# Minibinder variants against HrpB1

The target is the type III secretion protein HrpB1 from Burkholderiales.

Target sequence: MDPTFHRKPFVRALIEIVSLGITHKRTEDAETVLVAVRQLRPHLTELDTFEAWIAISRGHWHDAIRTLNNLDANTRNWSLGRALMAFCQFAVGDPAWSVSANEVIEGDSTQEARSLVRLLLGKDVNVGEPEPEAPAATSFADYDPRSLPHAPLLRA

Starting binder: LSILEMAKDLAKVAGNPKKLKRLFKKLVRKYGKLENMSPIERANYRIQERFIRKLFGPDPDDDD

Predicted structure:
Amino acid sequence: MDPTFHRKPFVRALIEIVSLGITHKRTEDAETVLVAVRQLRPHLTELDTFEAWIAISRGHWHDAIRTLNNLDANTRNWSLGRALMAFCQFAVGDPAWSVSANEVIEGDSTQEARSLVRLLLGKDVNVGEPEPEAPAATSFADYDPRSLPHAPLLRA
Amino acid sequence: LSILEMAKDLAKVAGNPKKLKRLFKKLVRKYGKLENMSPIERANYRIQERFIRKLFGPDPDDDD
Repeated sequence: MDPTFHRKPFVRALIEIVSLGITHKRTEDAETVLVAVRQLRPHLTELDTFEAWIAISRGHWHDAIRTLNNLDANTRNWSLGRALMAFCQFAVGDPAWSVSANEVIEGDSTQEARSLVRLLLGKDVNVGEPEPEAPAATSFADYDPRSLPHAPLLRA
Repeated sequence: LSILEMAKDLAKVAGNPKKLKRLFKKLVRKYGKLENMSPIERANYRIQERFIRKLFGPDPDDDD
């Protein structure tokens, strides 16, 4: 294996195209690239989150639940994992989804985790009915963002 | 859309961080447009992007 493949910029780029593959439902290829990433970073357990995303994209809800359960055992305050769990449980009709969703809402959860749960609770995701939002006026926060926090460096 | 071909293309420039970033940006511009995604796809893509940033830190090189 070429030693330049172990460099951070390349590993990051591979993970980002795994994300693109998941988004475009090219999960077979995304999984192949993810396998390569695991060889480059065998101790990066966070890659299991992408494995769960691949299973979700395939509709393999029970596989995703199993993967997320293994992660949750080690990361109690991992709100994104609990939000993904709620989605998978909802998809299989497991009433525990509301417990998982409520844990995200009540807990000290990231904005990403809260956003996922809001999609599940607030909209009743309608299969096959995309709902385009109105076009954004700008791609930057040129809105009146008076109460928005500044850069992530504020507390990172 | 061929994720494997993207990986091959990125591998060809893996030793050059500037070319790697430029190629990846081109691929994201072509395939990662949020307006072509459903609301759920956009939410997941943004969450995945933030998760990647958490793993590796902020993207160190802005597009100057």

All structures and binding effects described here come from computational prediction, not from experiment.

## E41Y+Y45M+F51S+F56I

The starting binder is the first template, and all four mutations fall in its helix 3. Binder E41 forms a salt bridge with target K25, Y45 rests on target L20, and F51 sits among target E46, T49, F50, W53 and L80. Binder F56 covers target K8, V11, R12 and I15.

Predicted affinity falls sharply, and the template stays. In a shifted pose, Y41 and S51 only graze the target, M45 meets target T23 and F140, and I56 keeps just R12 and I15. Losing aromatic packing and a salt bridge probably contributes, but no single mutation can be blamed.

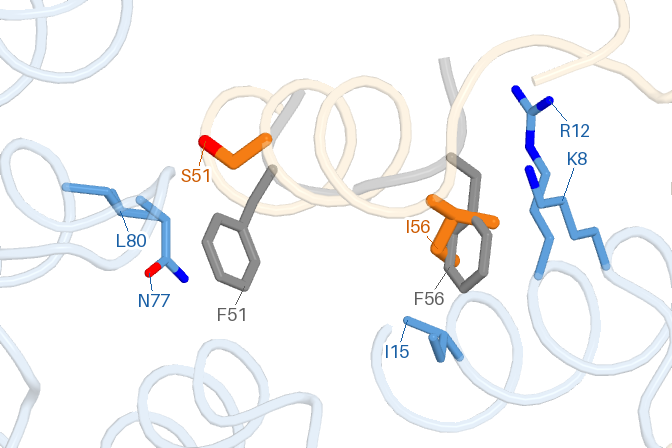
F56I and F51S near target K8, R12, I15, N77 and L80, with the old binder overlaid on the new pose (old side chains gray, new ones orange, target residues blue). Dashes in these pictures mark polar contacts in a single prediction; only those that persist from model to model count as bonds in the text.

## Q48S

Binder Q48, in helix 3, hydrogen-bonds to target S19 and lies against target W53.

Serine is predicted to impair binding and is not kept. It retains the bond to S19 and touches target F50, but leaves W53 as the pose shifts. The shorter side chain may reach its partner only by displacing the helix, at a cost to neighboring contacts.

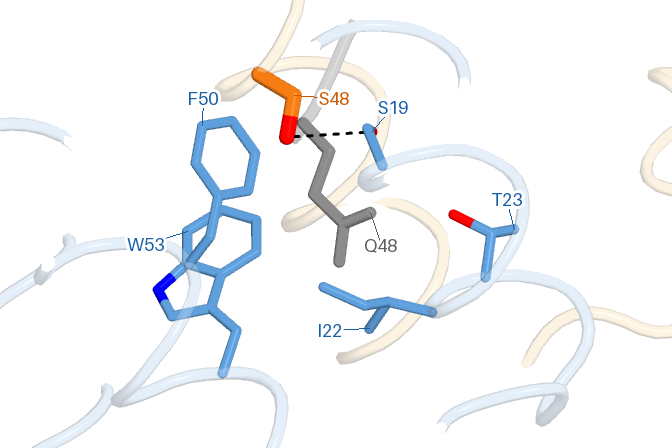
Q48S with target S19, I22, T23, F50 and W53.

## L20M

In helix 2, binder L20 leans on target P9 and F10.

Predicted affinity is essentially unchanged, so the template keeps leucine. Methionine reaches the same residues, which suggests that either nonpolar side chain suits this patch.

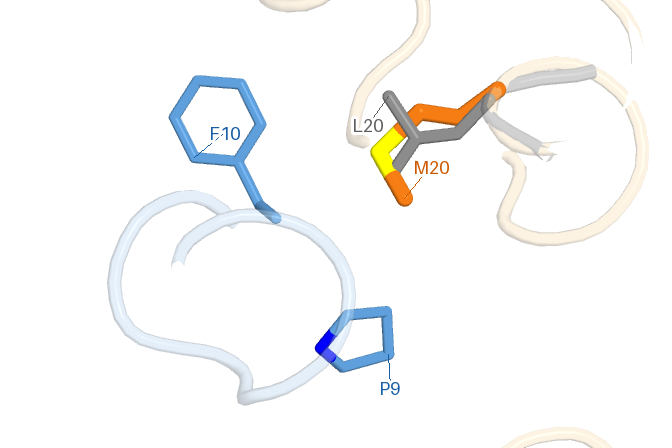
L20M beside target P9 and F10, with the old binder overlaid on the new pose.

## Y31R

Binder Y31, in helix 2, is linked to target H24 by a backbone hydrogen bond.

With arginine, predicted affinity falls, and tyrosine stays. The bond disappears, and R31 lies close to target R26, where the positive charges likely repel. A new salt bridge from binder K21 to target E16 apparently does not compensate.

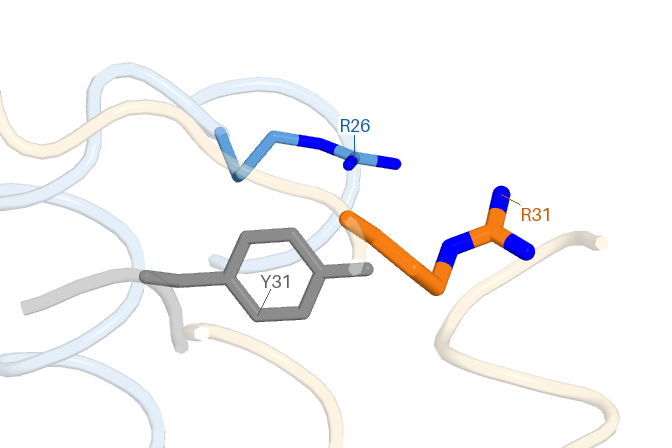
Y31R near target R26, with the old binder overlaid on the new pose.

## I3E

Binder I3, early in helix 1, nestles against target I17, G21 and D29.

The mutation is predicted to impair binding severely and is dropped. The variant cannot be placed reliably on the target, so its contacts are uncertain. Plausibly, a carboxylate is costly to bury in a largely nonpolar site beside the acidic D29.

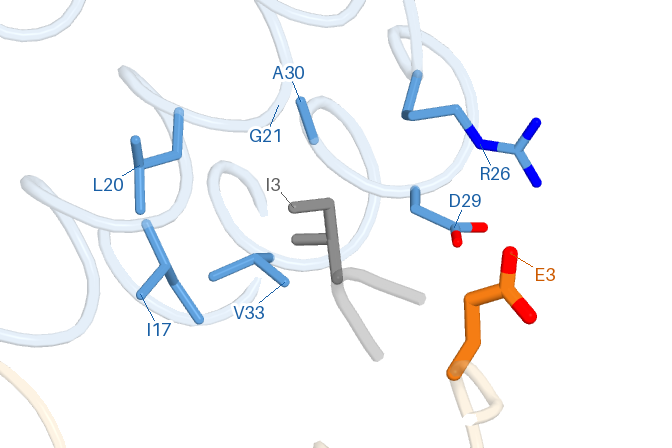
I3E overlaid on the earlier pose, among target I17, L20, G21, R26, D29, A30 and V33.

## E49R

Binder E49 sits in helix 3 and has no lasting contact with the target.

Predicted affinity rises sharply, and E49R enters the template. The arginine forms a salt bridge with target E16. Reversing the charge probably turns an unfavorable approach between acids into an attraction.

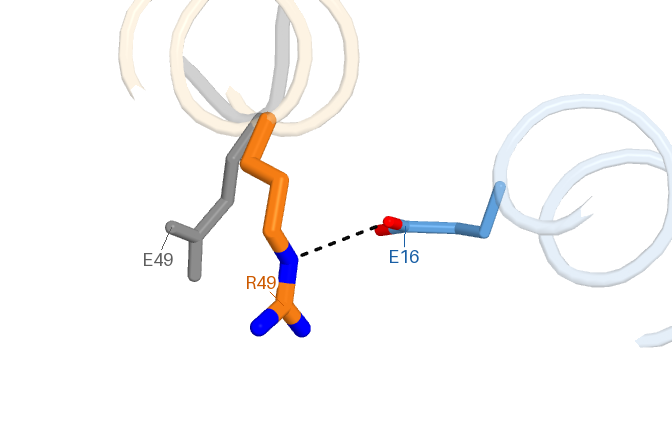
E49R with target E16.

## L10E+A14G+F24I+I47V

Binder L10, in helix 1, contacts target F10, A13 and I17, while A14 in the following loop touches target F5 and F10. Binder F24, in helix 2, lies over target A13 and E16, and I47, in helix 3, meets target W53, L80, E112 and L116.

The set is predicted to impair binding greatly and is discarded. E10 disengages and G14 makes only faint contact, whereas I24 and V47 keep their predecessors' partners. This points to lost nonpolar packing around target F10, though the variant does not isolate a cause.

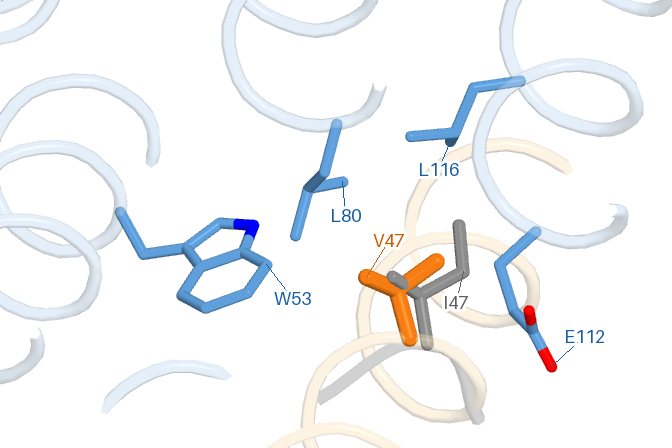
I47V with target W53, L80, E112 and L116.

## P39N+R46S+Q48W+K54N

Of these binder helix 3 residues, only Q48 is firmly engaged, bonding to target S19 and touching F50 and W53. Binder P39 brushes target L119, K54 brushes target E112, and R46 has no regular partner.

Predicted affinity falls steeply, leaving the template as it is. The pose moves, and W48 lodges among target T49, F50, W53, L80 and L84 without the S19 bond. Binder N54 hydrogen-bonds to target E112, while N39 and S46 are unengaged. The bulky ring may push the helix out of position, although the other mutations could contribute.

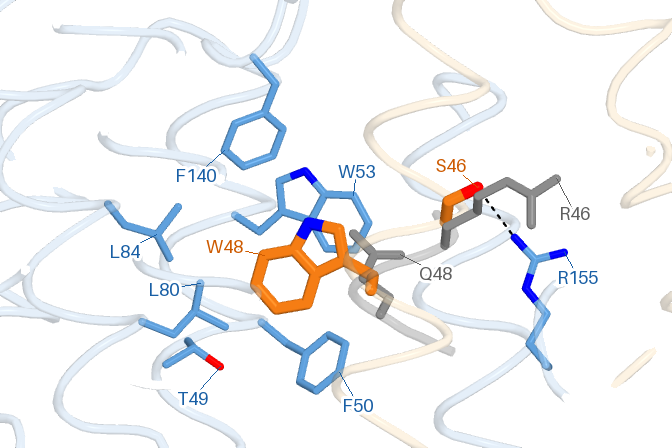
Q48W and R46S with target T49, F50, W53, L80, L84, F140 and R155.

## S2Q

Binder S2, in the N-terminal loop, makes glancing contact with target D29.

Glutamine is predicted to impair binding, so serine remains. Q2 finds no stable partner, and so small a change in contacts does not explain the result.

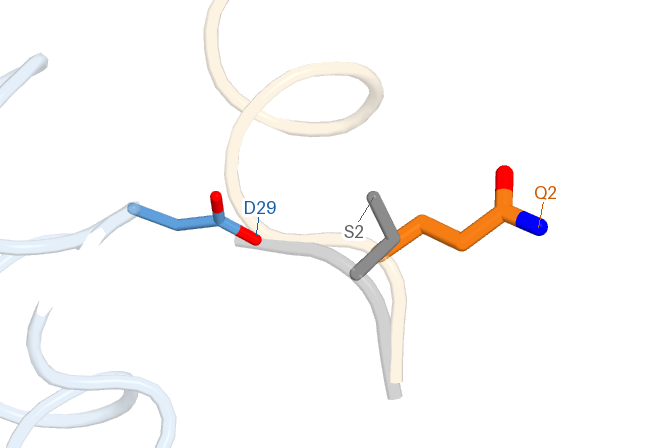
S2Q near target D29.

## A11V+A14E+N44S+F56L

Binder A11 in helix 1 and A14 in the next loop both touch target F5 and F10. In helix 3, binder N44 hydrogen-bonds to target W53, and F56 covers target K8, V11, R12 and I15, with a backbone bond to K8.

Predicted affinity falls, and none of these mutations is kept. V11 loses target F5, S44 loses the W53 bond, and L56 gives up I15 and the K8 bond, while E14 retains its neighbors. Several modest losses may be adding up.

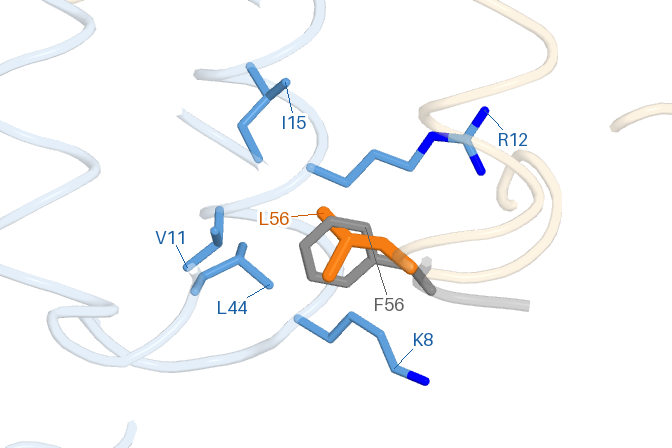
F56L with target K8, V11, R12, I15 and L44.

## I47A

Binder I47 reaches from helix 3 to target W53, L80, E112 and L116.

Alanine is predicted to improve binding and joins E49R in the template. It touches only W53 and E112, and elsewhere binder D63 picks up target P9. The reduced contact at position 47 does not itself explain the gain, but a small side chain may let the helix settle more comfortably.

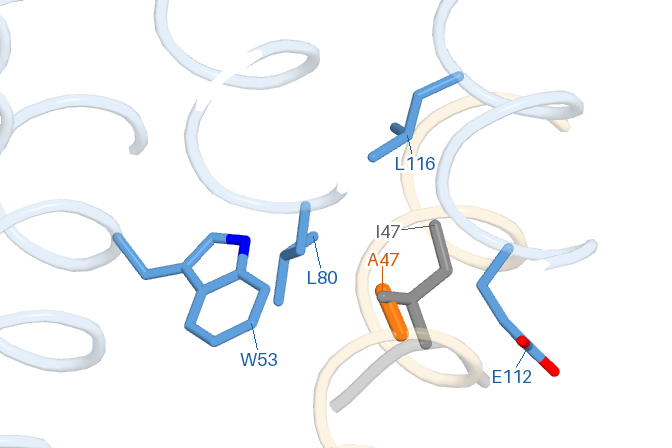
I47A with target W53, L80, E112 and L116.

## Y31F

In the current template, binder Y31 lies against target L20 and H24 and has its backbone hydrogen bond to H24.

Removing the hydroxyl is predicted to impair binding, and tyrosine is retained. F31 preserves the ring contacts but loses the bond, and binder L1 loses its hold on target H24 and R26. Both phenylalanine and arginine forfeit the H24 bond, which suggests that it matters.

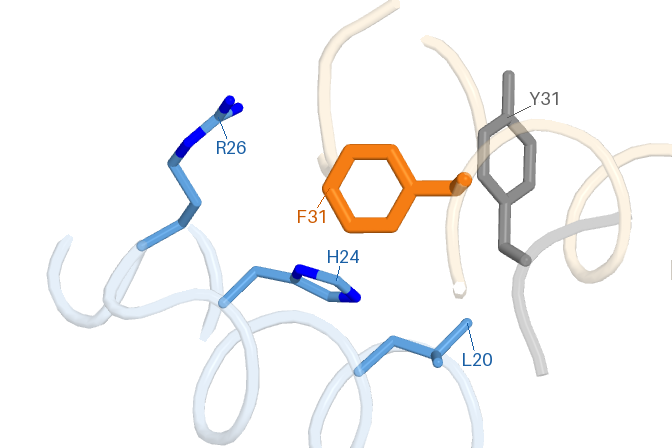
Y31F with target L20, H24 and R26.

## P60D

Binder P60 lies in the C-terminal tail, with no persistent target contact.

Predicted binding stays about level, and the template is unchanged. D60 is likewise free of the target, probably why the swap is tolerated. The contact between binder D63 and target P9 disappears at no evident cost.

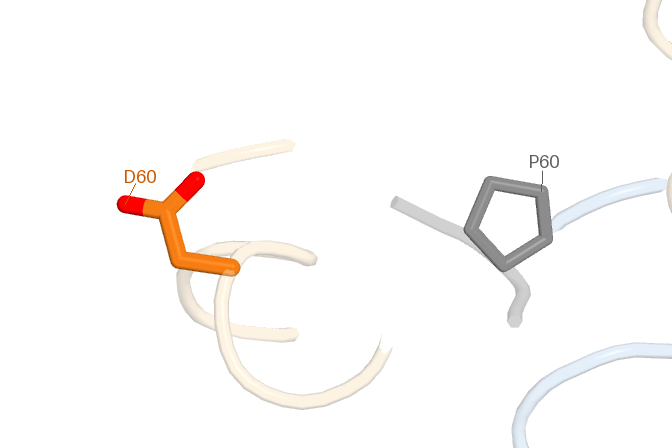
P60D, with the old binder overlaid on the new pose and no target residue near enough to draw.

## I3H+L10M+Y45T+R49N

In helix 1, binder I3 contacts target G21, R26 and D29, and L10 contacts target F10, A13 and I17. In helix 3, binder Y45 rests on target L20, and R49 pairs with target E16.

Predicted affinity falls by a wide margin, and the variant is set aside. The binder shifts: H3 moves to target T32, M10 is left with marginal contact, and T45 hydrogen-bonds to target T23. N49 cannot form the salt bridge. Given the E49R result, that loss likely matters, perhaps alongside the loosening of helix 1.

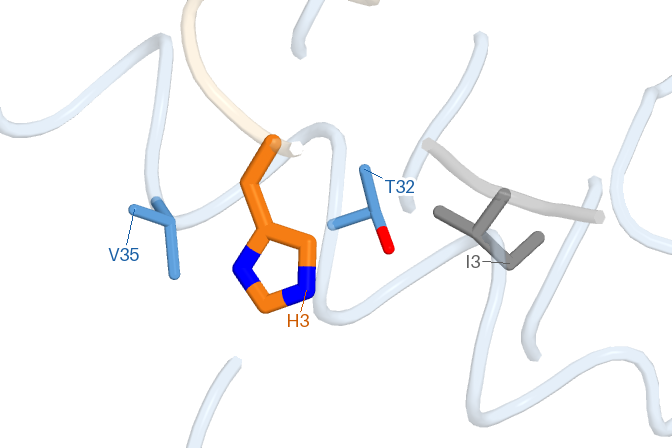
I3H near target T32 and V35, with the old binder overlaid on the new pose.

## L4H+F24R+M37H+G57E

Binder L4, in helix 1, touches target D29 and T32, and F24, in helix 2, covers target A13 and E16. In the loops, binder M37 meets target T23, and G57 has a backbone hydrogen bond to target R12.

Together the mutations are predicted to improve binding, and all four pass into the template. R24 keeps the old contacts and adds a salt bridge to E16, despite the like charge of target R12 nearby. H4 gains a backbone hydrogen bond with D29, H37 bonds to the backbone of T23, and E57 disengages. Binder I3 also gains contact with target I17 and A30. The new polar pairings and closer fit may outweigh the losses, but credit cannot be assigned to any one mutation.

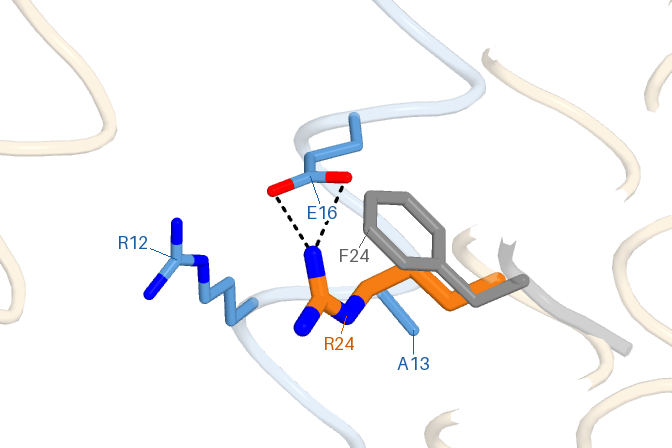
F24R with target R12, A13 and E16.

## L1V+I3A+E35Q+E41P

At the N-terminus, binder L1 touches target H24 and R26, with a backbone bond to R26, and I3 fills the space among target I17, G21, D29, A30 and V33. Binder E35 is an unengaged loop residue, and E41 in helix 3 pairs with target K25.

Predicted affinity falls, so the template stands. V1 merely skims R26, A3 holds only D29, and Q35 stays free. P41 trades the salt bridge for contact with target F140. Thinner N-terminal packing and the lost charge pair are both plausible causes.

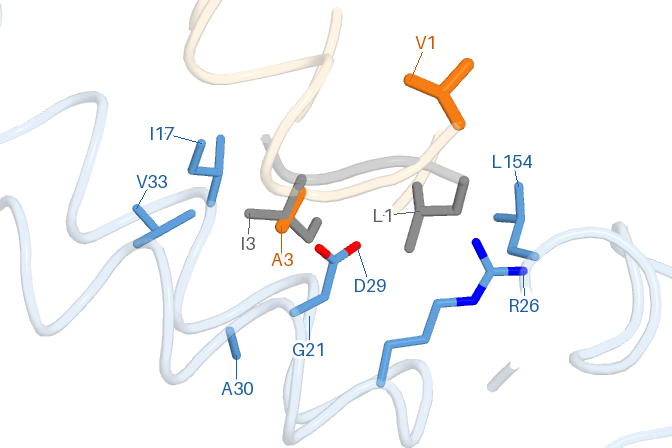
I3A and L1V with target I17, G21, R26, D29, A30, V33 and L154.

## N36D

Binder N36, in the loop between helices 2 and 3, has no consistent target partner.

The mutation leaves predicted affinity much the same and is not adopted. D36 also stays clear of the target, so its charge probably has little to act on.

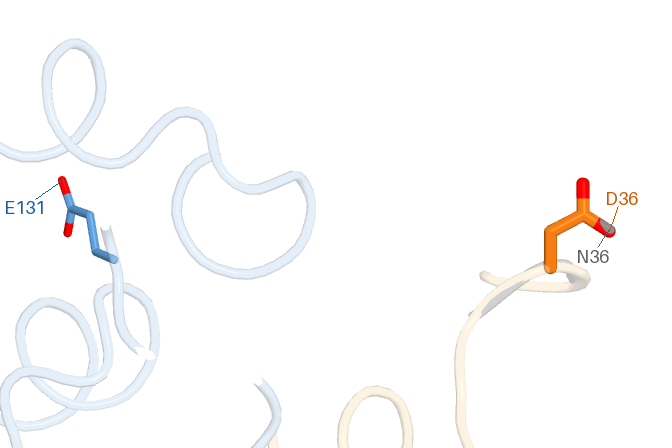
N36D with target E131.

## The resulting design

The best design carries L4H+F24R+M37H+I47A+E49R+G57E. Its predicted binding is far better than that of the starting binder, and its interface is modelled with confidence.

Final binder: LSIHEMAKDLAKVAGNPKKLKRLRKKLVRKYGKLENHSPIERANYRAQRRFIRKLFEPDPDDDD

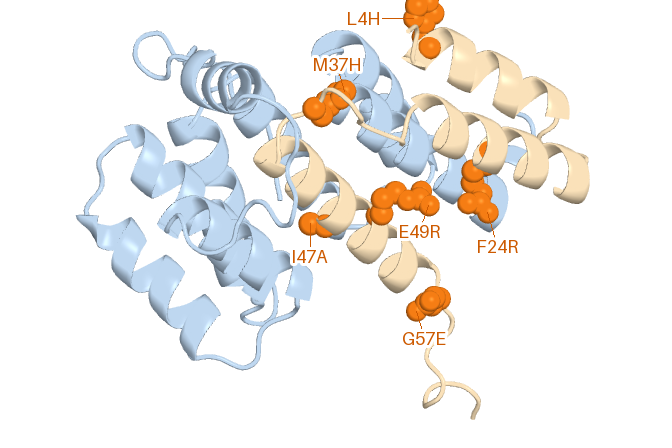
The final complex, with the target pale blue, the binder pale orange and side chains that differ from the start as orange spheres.

## What HrpB1 wants from a binder

The predictions favor nonpolar packing framed by well-placed polar groups. Single mutations give the clearest evidence: arginine at binder position 49 facing target E16, isoleucine over glutamate at 3, tyrosine at 31 bonding to target H24, glutamine at 48 reaching target S19, and a small alanine at 47. Serine is preferred to glutamine at 2, for unclear reasons.

Combined mutations suggest, less firmly, keeping binder L10, A11 and A14 against the patch around target F10, aromatic rings at 51 and 56, and E41 opposite target K25. Binder H4, R24, H37 and E57 are supported only as a group. Methionine at binder position 20 and aspartate at 36 or 60 make little predicted difference.

The predictions argue against an acid at binder position 3 or 49, a positive charge at 31 beside target R26, and replacements at 31 or 48 that sacrifice the hydrogen bond or shift the pose.